Scientist: The target is the tellurite resistance protein TerB from Flavobacteriaceae, possibly a single domain of it, and the binder is a nanobody.

Target sequence: MKPSQNTIISFYENLGKLFYAIAAADNVVEDVEFNVLKETVKNKWTKIDHIDDDFHSDAAYQIETVFDWLNNEGFSDSKTCYNEFIDFKREHPSLFTEETKSLIIQTATKIAASVADLNKSELMLVAKLSIEFKKTD

Starting nanobody: QLQLVESGGGLVQAGGSLRLSCTASGSVFQMGWFRQGPGKEREFVASIMWSPGRTYYVDSVKGRFTISRDNAKNTLYLQMNSLKSEDTAVYYCAAMRNLNGSYTFHWGKGTRVTVSS

The predicted pose of the binder on its target:
Amino acid sequence: MKPSQNTIISFYENLGKLFYAIAAADNVVEDVEFNVLKETVKNKWTKIDHIDDDFHSDAAYQIETVFDWLNNEGFSDSKTCYNEFIDFKREHPSLFTEETKSLIIQTATKIAASVADLNKSELMLVAKLSIEFKKTD
Amino acid sequence: QLQLVESGGGLVQAGGSLRLSCTASGSVFQMGWFRQGPGKEREFVASIMWSPGRTYYVDSVKGRFTISRDNAKNTLYLQMNSLKSEDTAVYYCAAMRNLNGSYTFHWGKGTRVTVSS
Repeated sequence: MKPSQNTIISFYENLGKLFYAIAAADNVVEDVEFNVLKETVKNKWTKIDHIDDDFHSDAAYQIETVFDWLNNEGFSDSKTCYNEFIDFKREHPSLFTEETKSLIIQTATKIAASVADLNKSELMLVAKLSIEFKKTD
Repeated sequence: QLQLVESGGGLVQAGGSLRLSCTASGSVFQMGWFRQGPGKEREFVASIMWSPGRTYYVDSVKGRFTISRDNAKNTLYLQMNSLKSEDTAVYYCAAMRNLNGSYTFHWGKGTRVTVSS
């Protein structure tokens, strides 16, 4: 069964929550982390091979829109955003193909590595994410 | 594909020492050790930046465990001293790699450490 447009939008919105959770793991989001996300959305997320219509390209920009909104709200925390993403992933496992899982790990790791070095909190979240993606084989 | 090969696990009495090794088959920018005890989730132990060598530890191992590396052998070490029964776990090597902007995260297969009282 094909996902609805609302489900596709929710997929990209929840990716925004995840990437915000990674960047905000120590309660500090650097400009470089947001810039890395924007470049990765433009160059990778809009260009997934099985998504080649204007709706999916426009929907992919929800990743950075949600990230930016969470960063400007000032009261959303990393743990809450991470758990919301995990809940969405577990409700919609068919959306998480091997291709999308790989791109998610790459994006998360690139954001985490964009500051001088990965701190304990960021490394922990990337590791937890990697383990979660293995559970459902 | 990056391969991570751990070694050095075994059975040791409380208060004893073990040294774990992990050899990476290619370039990495950060490596670390995680562990998974019986019935528990995998947890962070220690990590090291490949350059400039900055280290991080979970509080429960500070002063007892030392993470280090050998650049010539592309090998990560974990020296574990004053071992306790709660250190019993499968220890996993993890590494992060950047190939021309393509960032990947890799796990080793693990090495078992058992600390007997």

What is the site like?

Colleague: It combines a helical surface, including Thr109, Ala113, Leu123, Val126, Ala127 and Ile131, with a loop from Ala116 to Asn119. Numbering is sequential along each chain, without an antibody scheme. Nothing here is measured; structures and effects on binding are all model predictions.

Scientist: The first step is Met96 to Tyr in the binder, where methionine rests against the target's Thr109, Leu118 and Leu123. What happens?

Colleague: It ranks lower than the start, which remains the parent, meaning the best design so far. The variant has no reliable pose, but a rigid ring may be too bulky here.

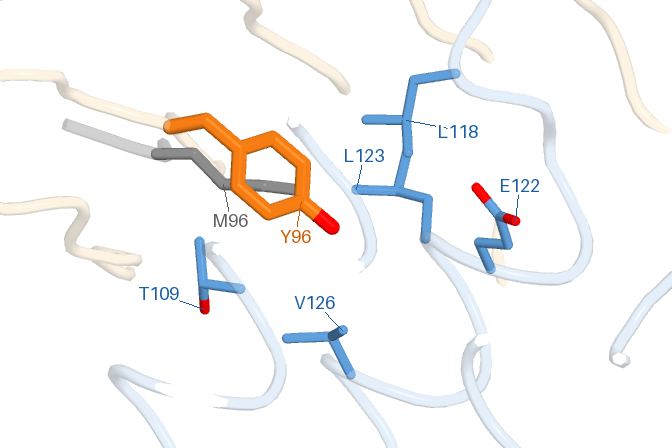
Met96 to Tyr, with the old side chain gray, the new one orange, and target residues including Thr109, Leu118 and Leu123 blue. Only one of the repeated predictions is pictured each time, with dashes for its possible hydrogen bonds; the discussion ignores those that don't recur across predictions.

Scientist: Binder Arg54 forms a salt bridge with target Asp117. What about Arg54 to Tyr?

Colleague: Predicted affinity falls, and the binder's placement is uncertain. Tyrosine has no positive charge to pair with aspartate, which plausibly matters in this parent.

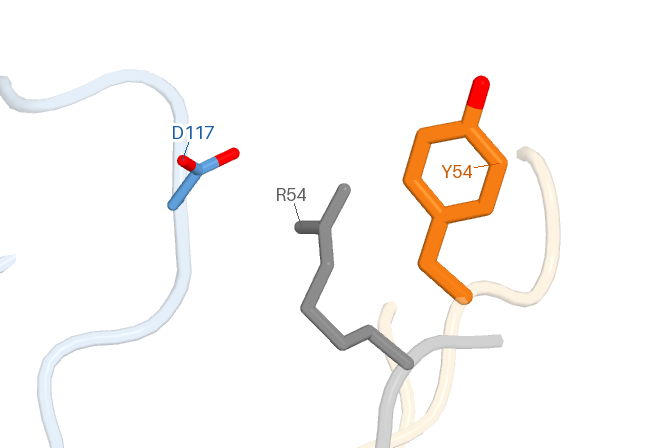
Arg54 to Tyr beside target Asp117.

Scientist: And Phe105 to Ile? That binder ring lies on the target's Leu123, Val126 and Ala127.

Colleague: It scores below the parent, with no dependable pose. Isoleucine is also hydrophobic, so the ring's broad, flat shape may be what suits this helix.

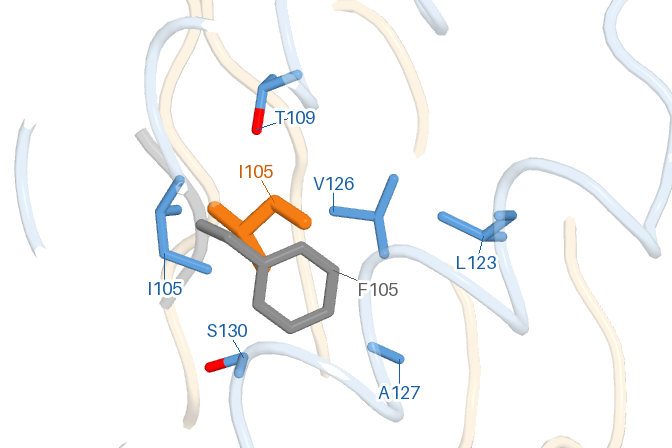
Phe105 to Ile near target Leu123, Val126 and Ala127.

Scientist: Next come Met49 to Ser, Asn98 to Tyr and Thr104 to Ser together. Met49 leans on target Asp117, Asn98 has no steady contact, and Thr104 grazes target Gln106.

Colleague: The combination ranks lower, so the parent stays. Its geometry is unresolved, and no single substitution can be blamed.

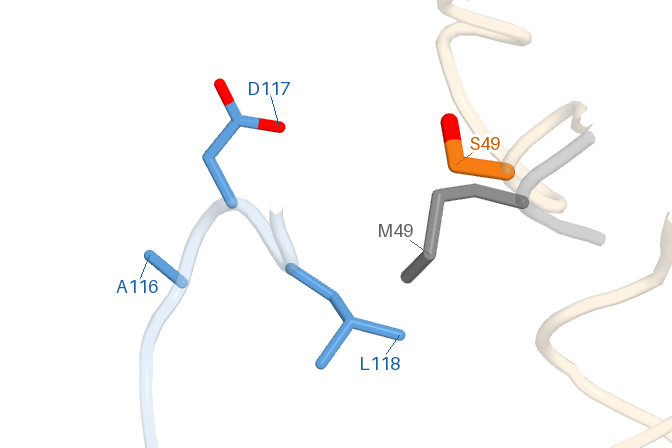
Met49 to Ser beside target Ala116, Asp117 and Leu118.

Scientist: What does Met49 to Gly do alone, removing the side chain that meets target Asp117?

Colleague: Predicted affinity rises, and this becomes the parent. Gly49 hardly reaches Asp117, but binder Gln30 now settles against that residue, and binder Tyr56 against target Asn119. Asp117 loses its salt bridge to Arg54 and its hydrogen bond to Tyr56. Removing bulk may let the target loop fit in a way that outweighs those losses.

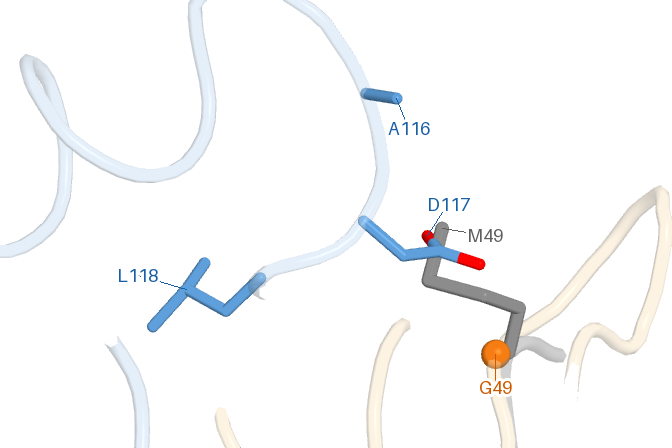
Met49 to Gly beside target Ala116, Asp117 and Leu118.

Scientist: Now take Tyr56 to Asn, Gly101 to Ala and Tyr103 to Phe. Tyr56 meets target Asn119, Gly101 brushes target Lys110, and Tyr103 covers target Thr109, Lys110 and Ala113.

Colleague: That scores far below the parent and cannot be placed with confidence. Losing the ring at 56 or the hydroxyl at 103 could contribute, but the effects are not separated.

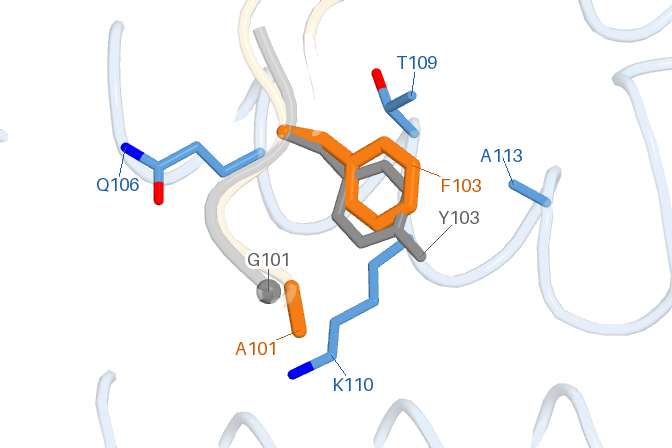
Tyr103 to Phe and Gly101 to Ala near target Thr109, Lys110 and Ala113.

Scientist: How about Gly101 to Pro, Ser102 to Asn and Phe105 to Tyr? Gly101 skims target Lys110, Ser102 hydrogen-bonds to target Gln106, and Phe105 contacts target Leu123, Val126, Ala127 and Ser130.

Colleague: Predicted affinity falls sharply, and no trustworthy pose emerges. Proline might distort the binder's loop, or tyrosine might bury a hydroxyl against nonpolar surface; either is conjecture.

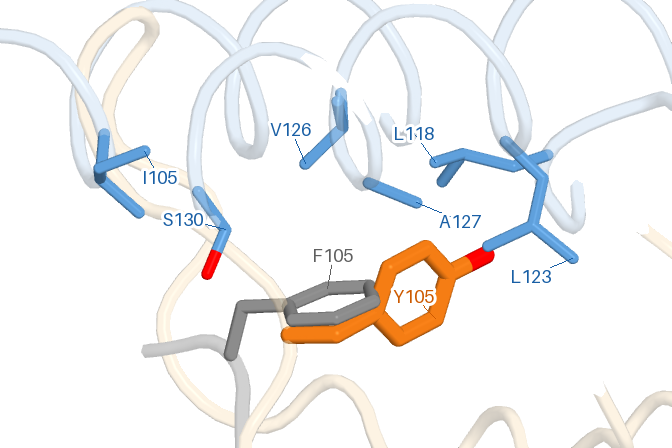
Phe105 to Tyr, overlaid on the parent's pose, near target Leu123, Val126 and Ala127.

Scientist: Binder Gln30 touches target Asp117 and Leu118 and hydrogen-bonds to the Leu118 backbone. What follows from Gln30 to Ile?

Colleague: The variant ranks lower. Isoleucine still touches Leu118, but its side chain cannot make that hydrogen bond, which is the likely cost. Binder Arg54 and Tyr56 regain their salt bridge and hydrogen bond to Asp117, apparently without making up the difference.

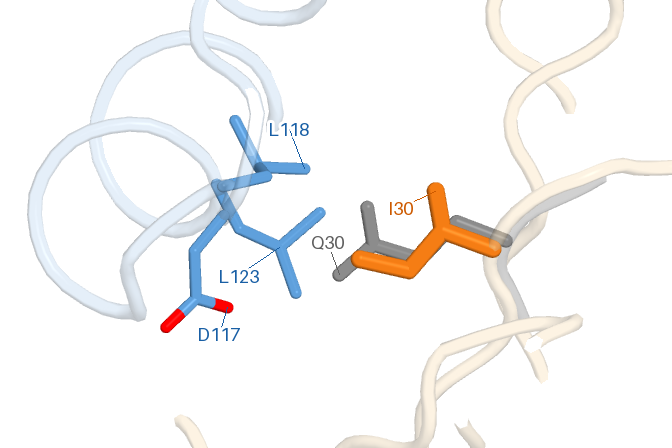
Gln30 to Ile beside target Asp117, Leu118 and Leu123.

Scientist: And Phe105 to Leu, replacing the ring that spans target Leu123, Val126, Ala127 and Ser130?

Colleague: It scores far below the parent, leaving the pose in doubt. As with isoleucine, a branched aliphatic side chain seems a poor substitute for the aromatic face.

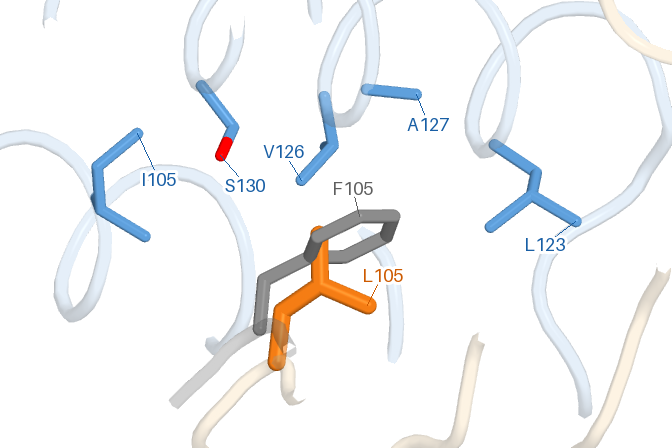
Phe105 to Leu near target Leu123, Val126, Ala127 and Ser130.

Scientist: The next step combines Gly49 to Leu, Trp50 to Met and Phe105 to His. Gly49 and Trp50 only graze target Asp117, while Phe105 occupies that same helical patch.

Colleague: There is a large fall in predicted affinity, with no settled placement. Leucine restores bulk at 49 and histidine makes 105 smaller and more polar. Either could hurt, as could losing the tryptophan.

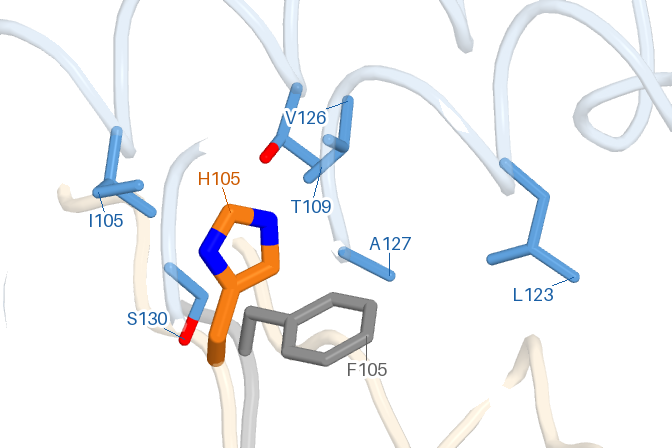
Phe105 to His, overlaid on the parent's pose, near target Leu123, Val126 and Ala127.

Scientist: Binder Pro52 makes only glancing contact with target Asp117. How does Pro52 to Ser fare?

Colleague: It ranks far higher and becomes the parent. Ser52 hydrogen-bonds to Asp117. Binder Phe29 gains contact with target Leu118, and Tyr56 with Asp117, while Met96 leaves target Thr109. A small hydroxyl donor suits a carboxylate and probably explains the gain, though freeing the backbone from proline may also help.

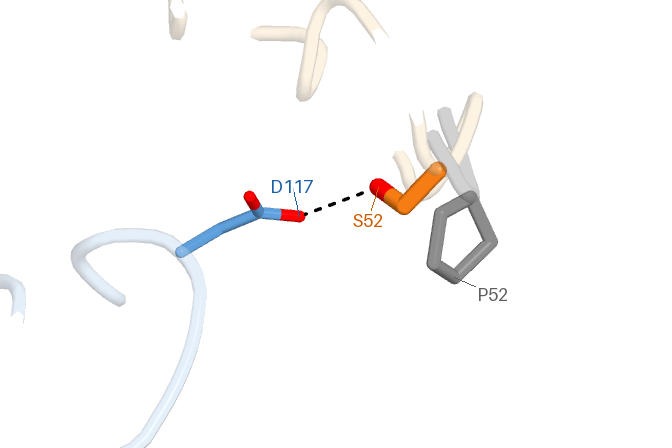
Pro52 to Ser beside target Asp117.

Scientist: What about Ser102 to Met, where the serine hydrogen-bonds to target Gln106?

Colleague: Predicted affinity is about unchanged, so the parent is kept. Methionine lies against Gln106, and binder Tyr56 loses contact with target Asp117. The new packing may roughly offset the lost hydrogen bond.

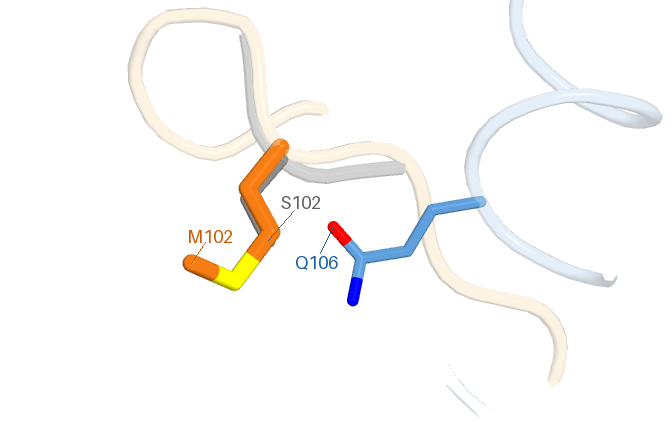
Ser102 to Met beside target Gln106.

Scientist: Then come Arg54 to Ile, Tyr56 to Phe and Tyr103 to Asn. Arg54 now just brushes target Asp117, Tyr56 meets target Asp117 and Asn119, and Tyr103 covers target Thr109, Lys110 and Ala113.

Colleague: Together they rank far lower. Ile54 has no steady contact, Phe56 scarcely reaches target Leu118 and Asn119, and Asn103 keeps only Thr109. Binder Met96 regains Thr109, but Phe29 loses Leu118. Thinner packing on both helix and loop is a likely cause, though no substitution is isolated.

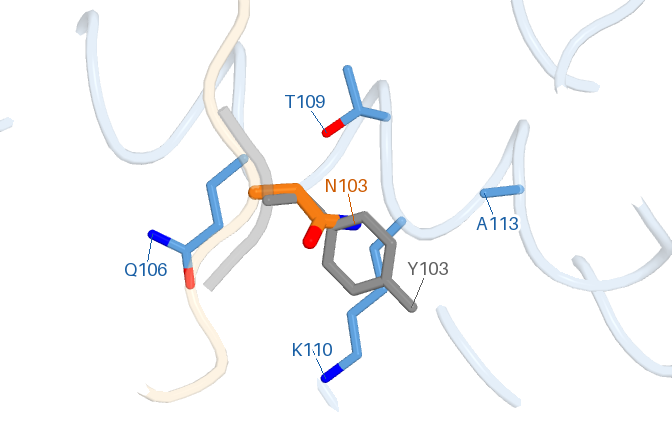
Tyr103 to Asn near target Thr109, Lys110 and Ala113.

Scientist: Consider Phe29 to Tyr, Met96 to Val and Ser102 to Val. Phe29 touches target Ala113 and Leu118, Met96 touches target Leu118 and Leu123, and Ser102 hydrogen-bonds to target Gln106.

Colleague: This scores above the parent, and all three are carried forward. Tyr29 keeps Ala113, Val96 sits on target Thr109, and Val102 rests against Gln106, while binder Tyr56 loses target Asp117. The contacts do not clearly explain the gain, which belongs to the set as a whole.

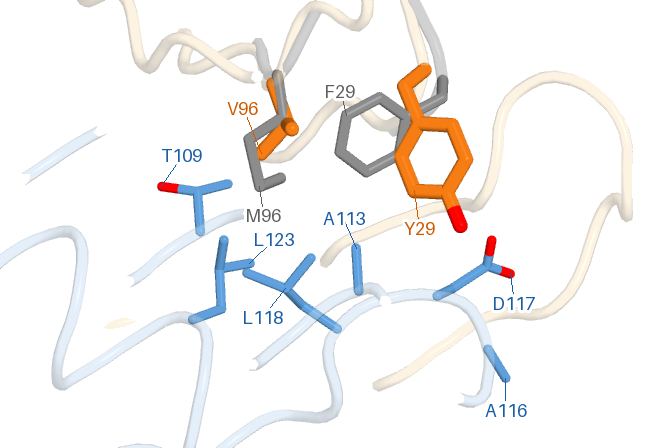
Phe29 to Tyr and Met96 to Val near target Thr109, Ala113, Leu118 and Leu123.

Scientist: In this parent, binder Phe105 lies against target Val126, Ala127 and Ser130. What does Phe105 to Arg do?

Colleague: Predicted affinity falls steeply, and the complex has no convincing pose. A charged, flexible side chain is probably costly to bury on this largely nonpolar patch.

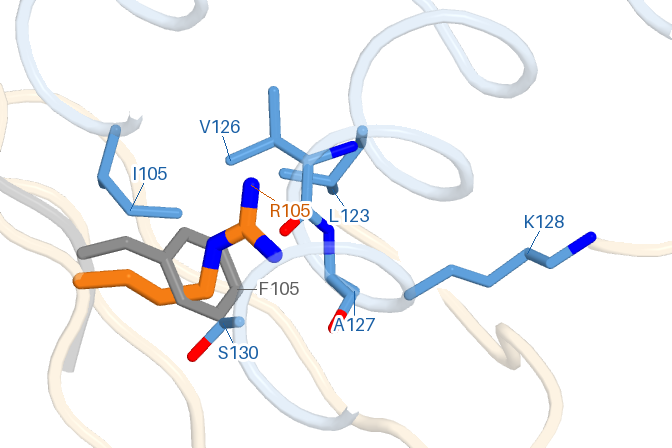
Phe105 to Arg, overlaid on the parent's pose, near target Val126, Ala127 and Ser130.

Scientist: And Gly101 to Ala by itself, where glycine lightly touches target Lys110?

Colleague: It ranks about level with the parent and is not adopted. Alanine makes the same marginal contact, so there seems to be room for a methyl group. That suggests the earlier loss involving Ala101 owes more to the substitutions at 56 and 103, although the parent differs.

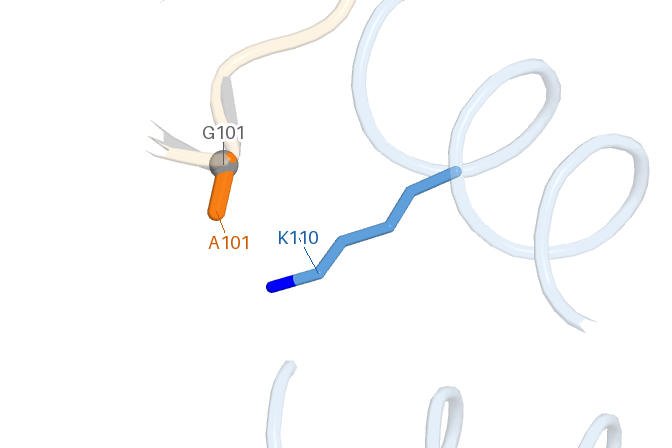
Gly101 to Ala beside target Lys110.

Scientist: Binder Tyr56 rests on target Asn119. What about Tyr56 to His?

Colleague: The two score about the same, and tyrosine stays. Histidine also lies against Asn119, so a smaller polar ring appears sufficient for that contact.

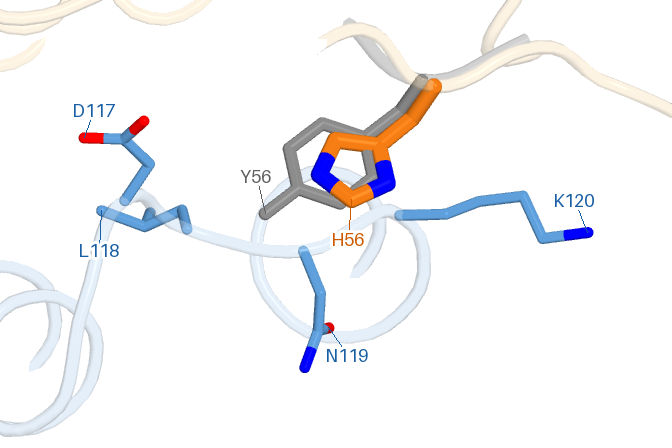
Tyr56 to His near target Asp117, Asn119 and Lys120.

Scientist: What of Gln30 to Thr, Ser52 to Gly and Tyr56 to Arg? Gln30 contacts target Asp117 and Leu118, bonding to the latter's backbone, Ser52 hydrogen-bonds to Asp117, and Tyr56 meets target Asn119.

Colleague: The variant ranks far lower, and its placement is unclear. Threonine is shorter than glutamine, glycine has no hydroxyl, and arginine replaces a ring with a charged chain, so the hold on the target loop may weaken in several places.

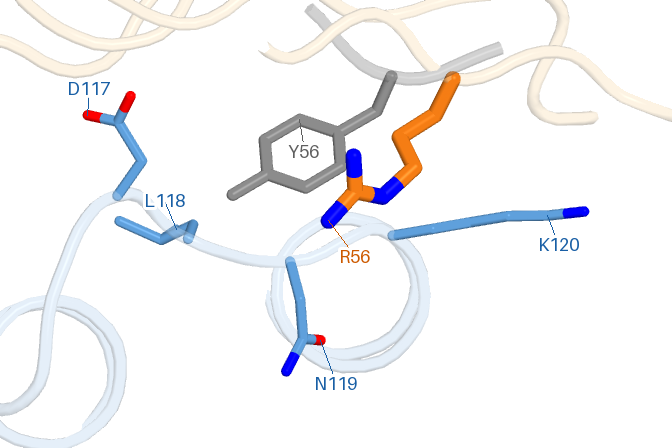
Tyr56 to Arg near target Asp117, Asn119 and Lys120.

Scientist: Which design is best overall?

Colleague: The one carrying Met49 to Gly, Pro52 to Ser, Phe29 to Tyr, Met96 to Val and Ser102 to Val. It ranks far higher than the start, and its interface is predicted with confidence.

Final sequence: QLQLVESGGGLVQAGGSLRLSCTASGSVYQMGWFRQGPGKEREFVASIGWSSGRTYYVDSVKGRFTISRDNAKNTLYLQMNSLKSEDTAVYYCAAVRNLNGVYTFHWGKGTRVTVSS

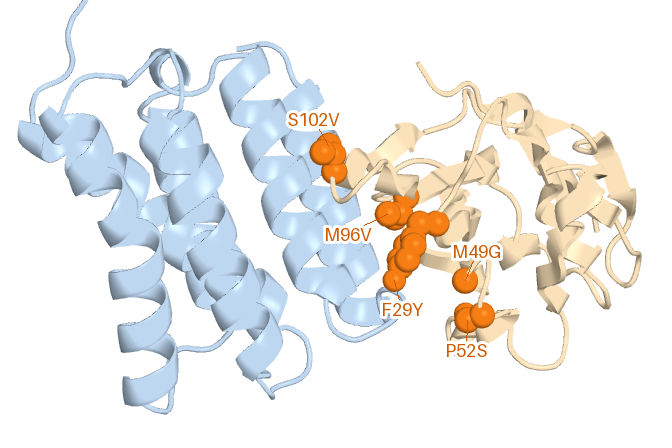
The whole final complex, with the target pale blue, the binder pale orange, and side chains that differ from the start as orange spheres.

Scientist: So what does this target want from a binder?

Colleague: On the helices, the predictions favor broad aromatic packing. Binder position 105 is the clearest case, with phenylalanine on target Val126, Ala127 and Ser130 outranking every replacement tried. Binder Tyr103 covers target Thr109, Lys110 and Ala113, though it is only varied in combinations. Binder Phe34, Arg42, Phe44 and Trp107 extend the contact from target Lys120 to Ile131, but their preferences are untested. Tyr29, Val96 and Val102 are favored as a group.

At the target loop, the predictions favor room and well-placed hydrogen bonds: glycine at binder position 49, serine at 52 for target Asp117, and glutamine at 30 for the backbone of target Leu118. Either tyrosine or histidine serves at 56, against target Asn119. They disfavor branched aliphatic side chains or arginine at 105, tyrosine at 54 or 96 in the starting design, and trading the amide at 30 for a side chain that cannot hydrogen-bond.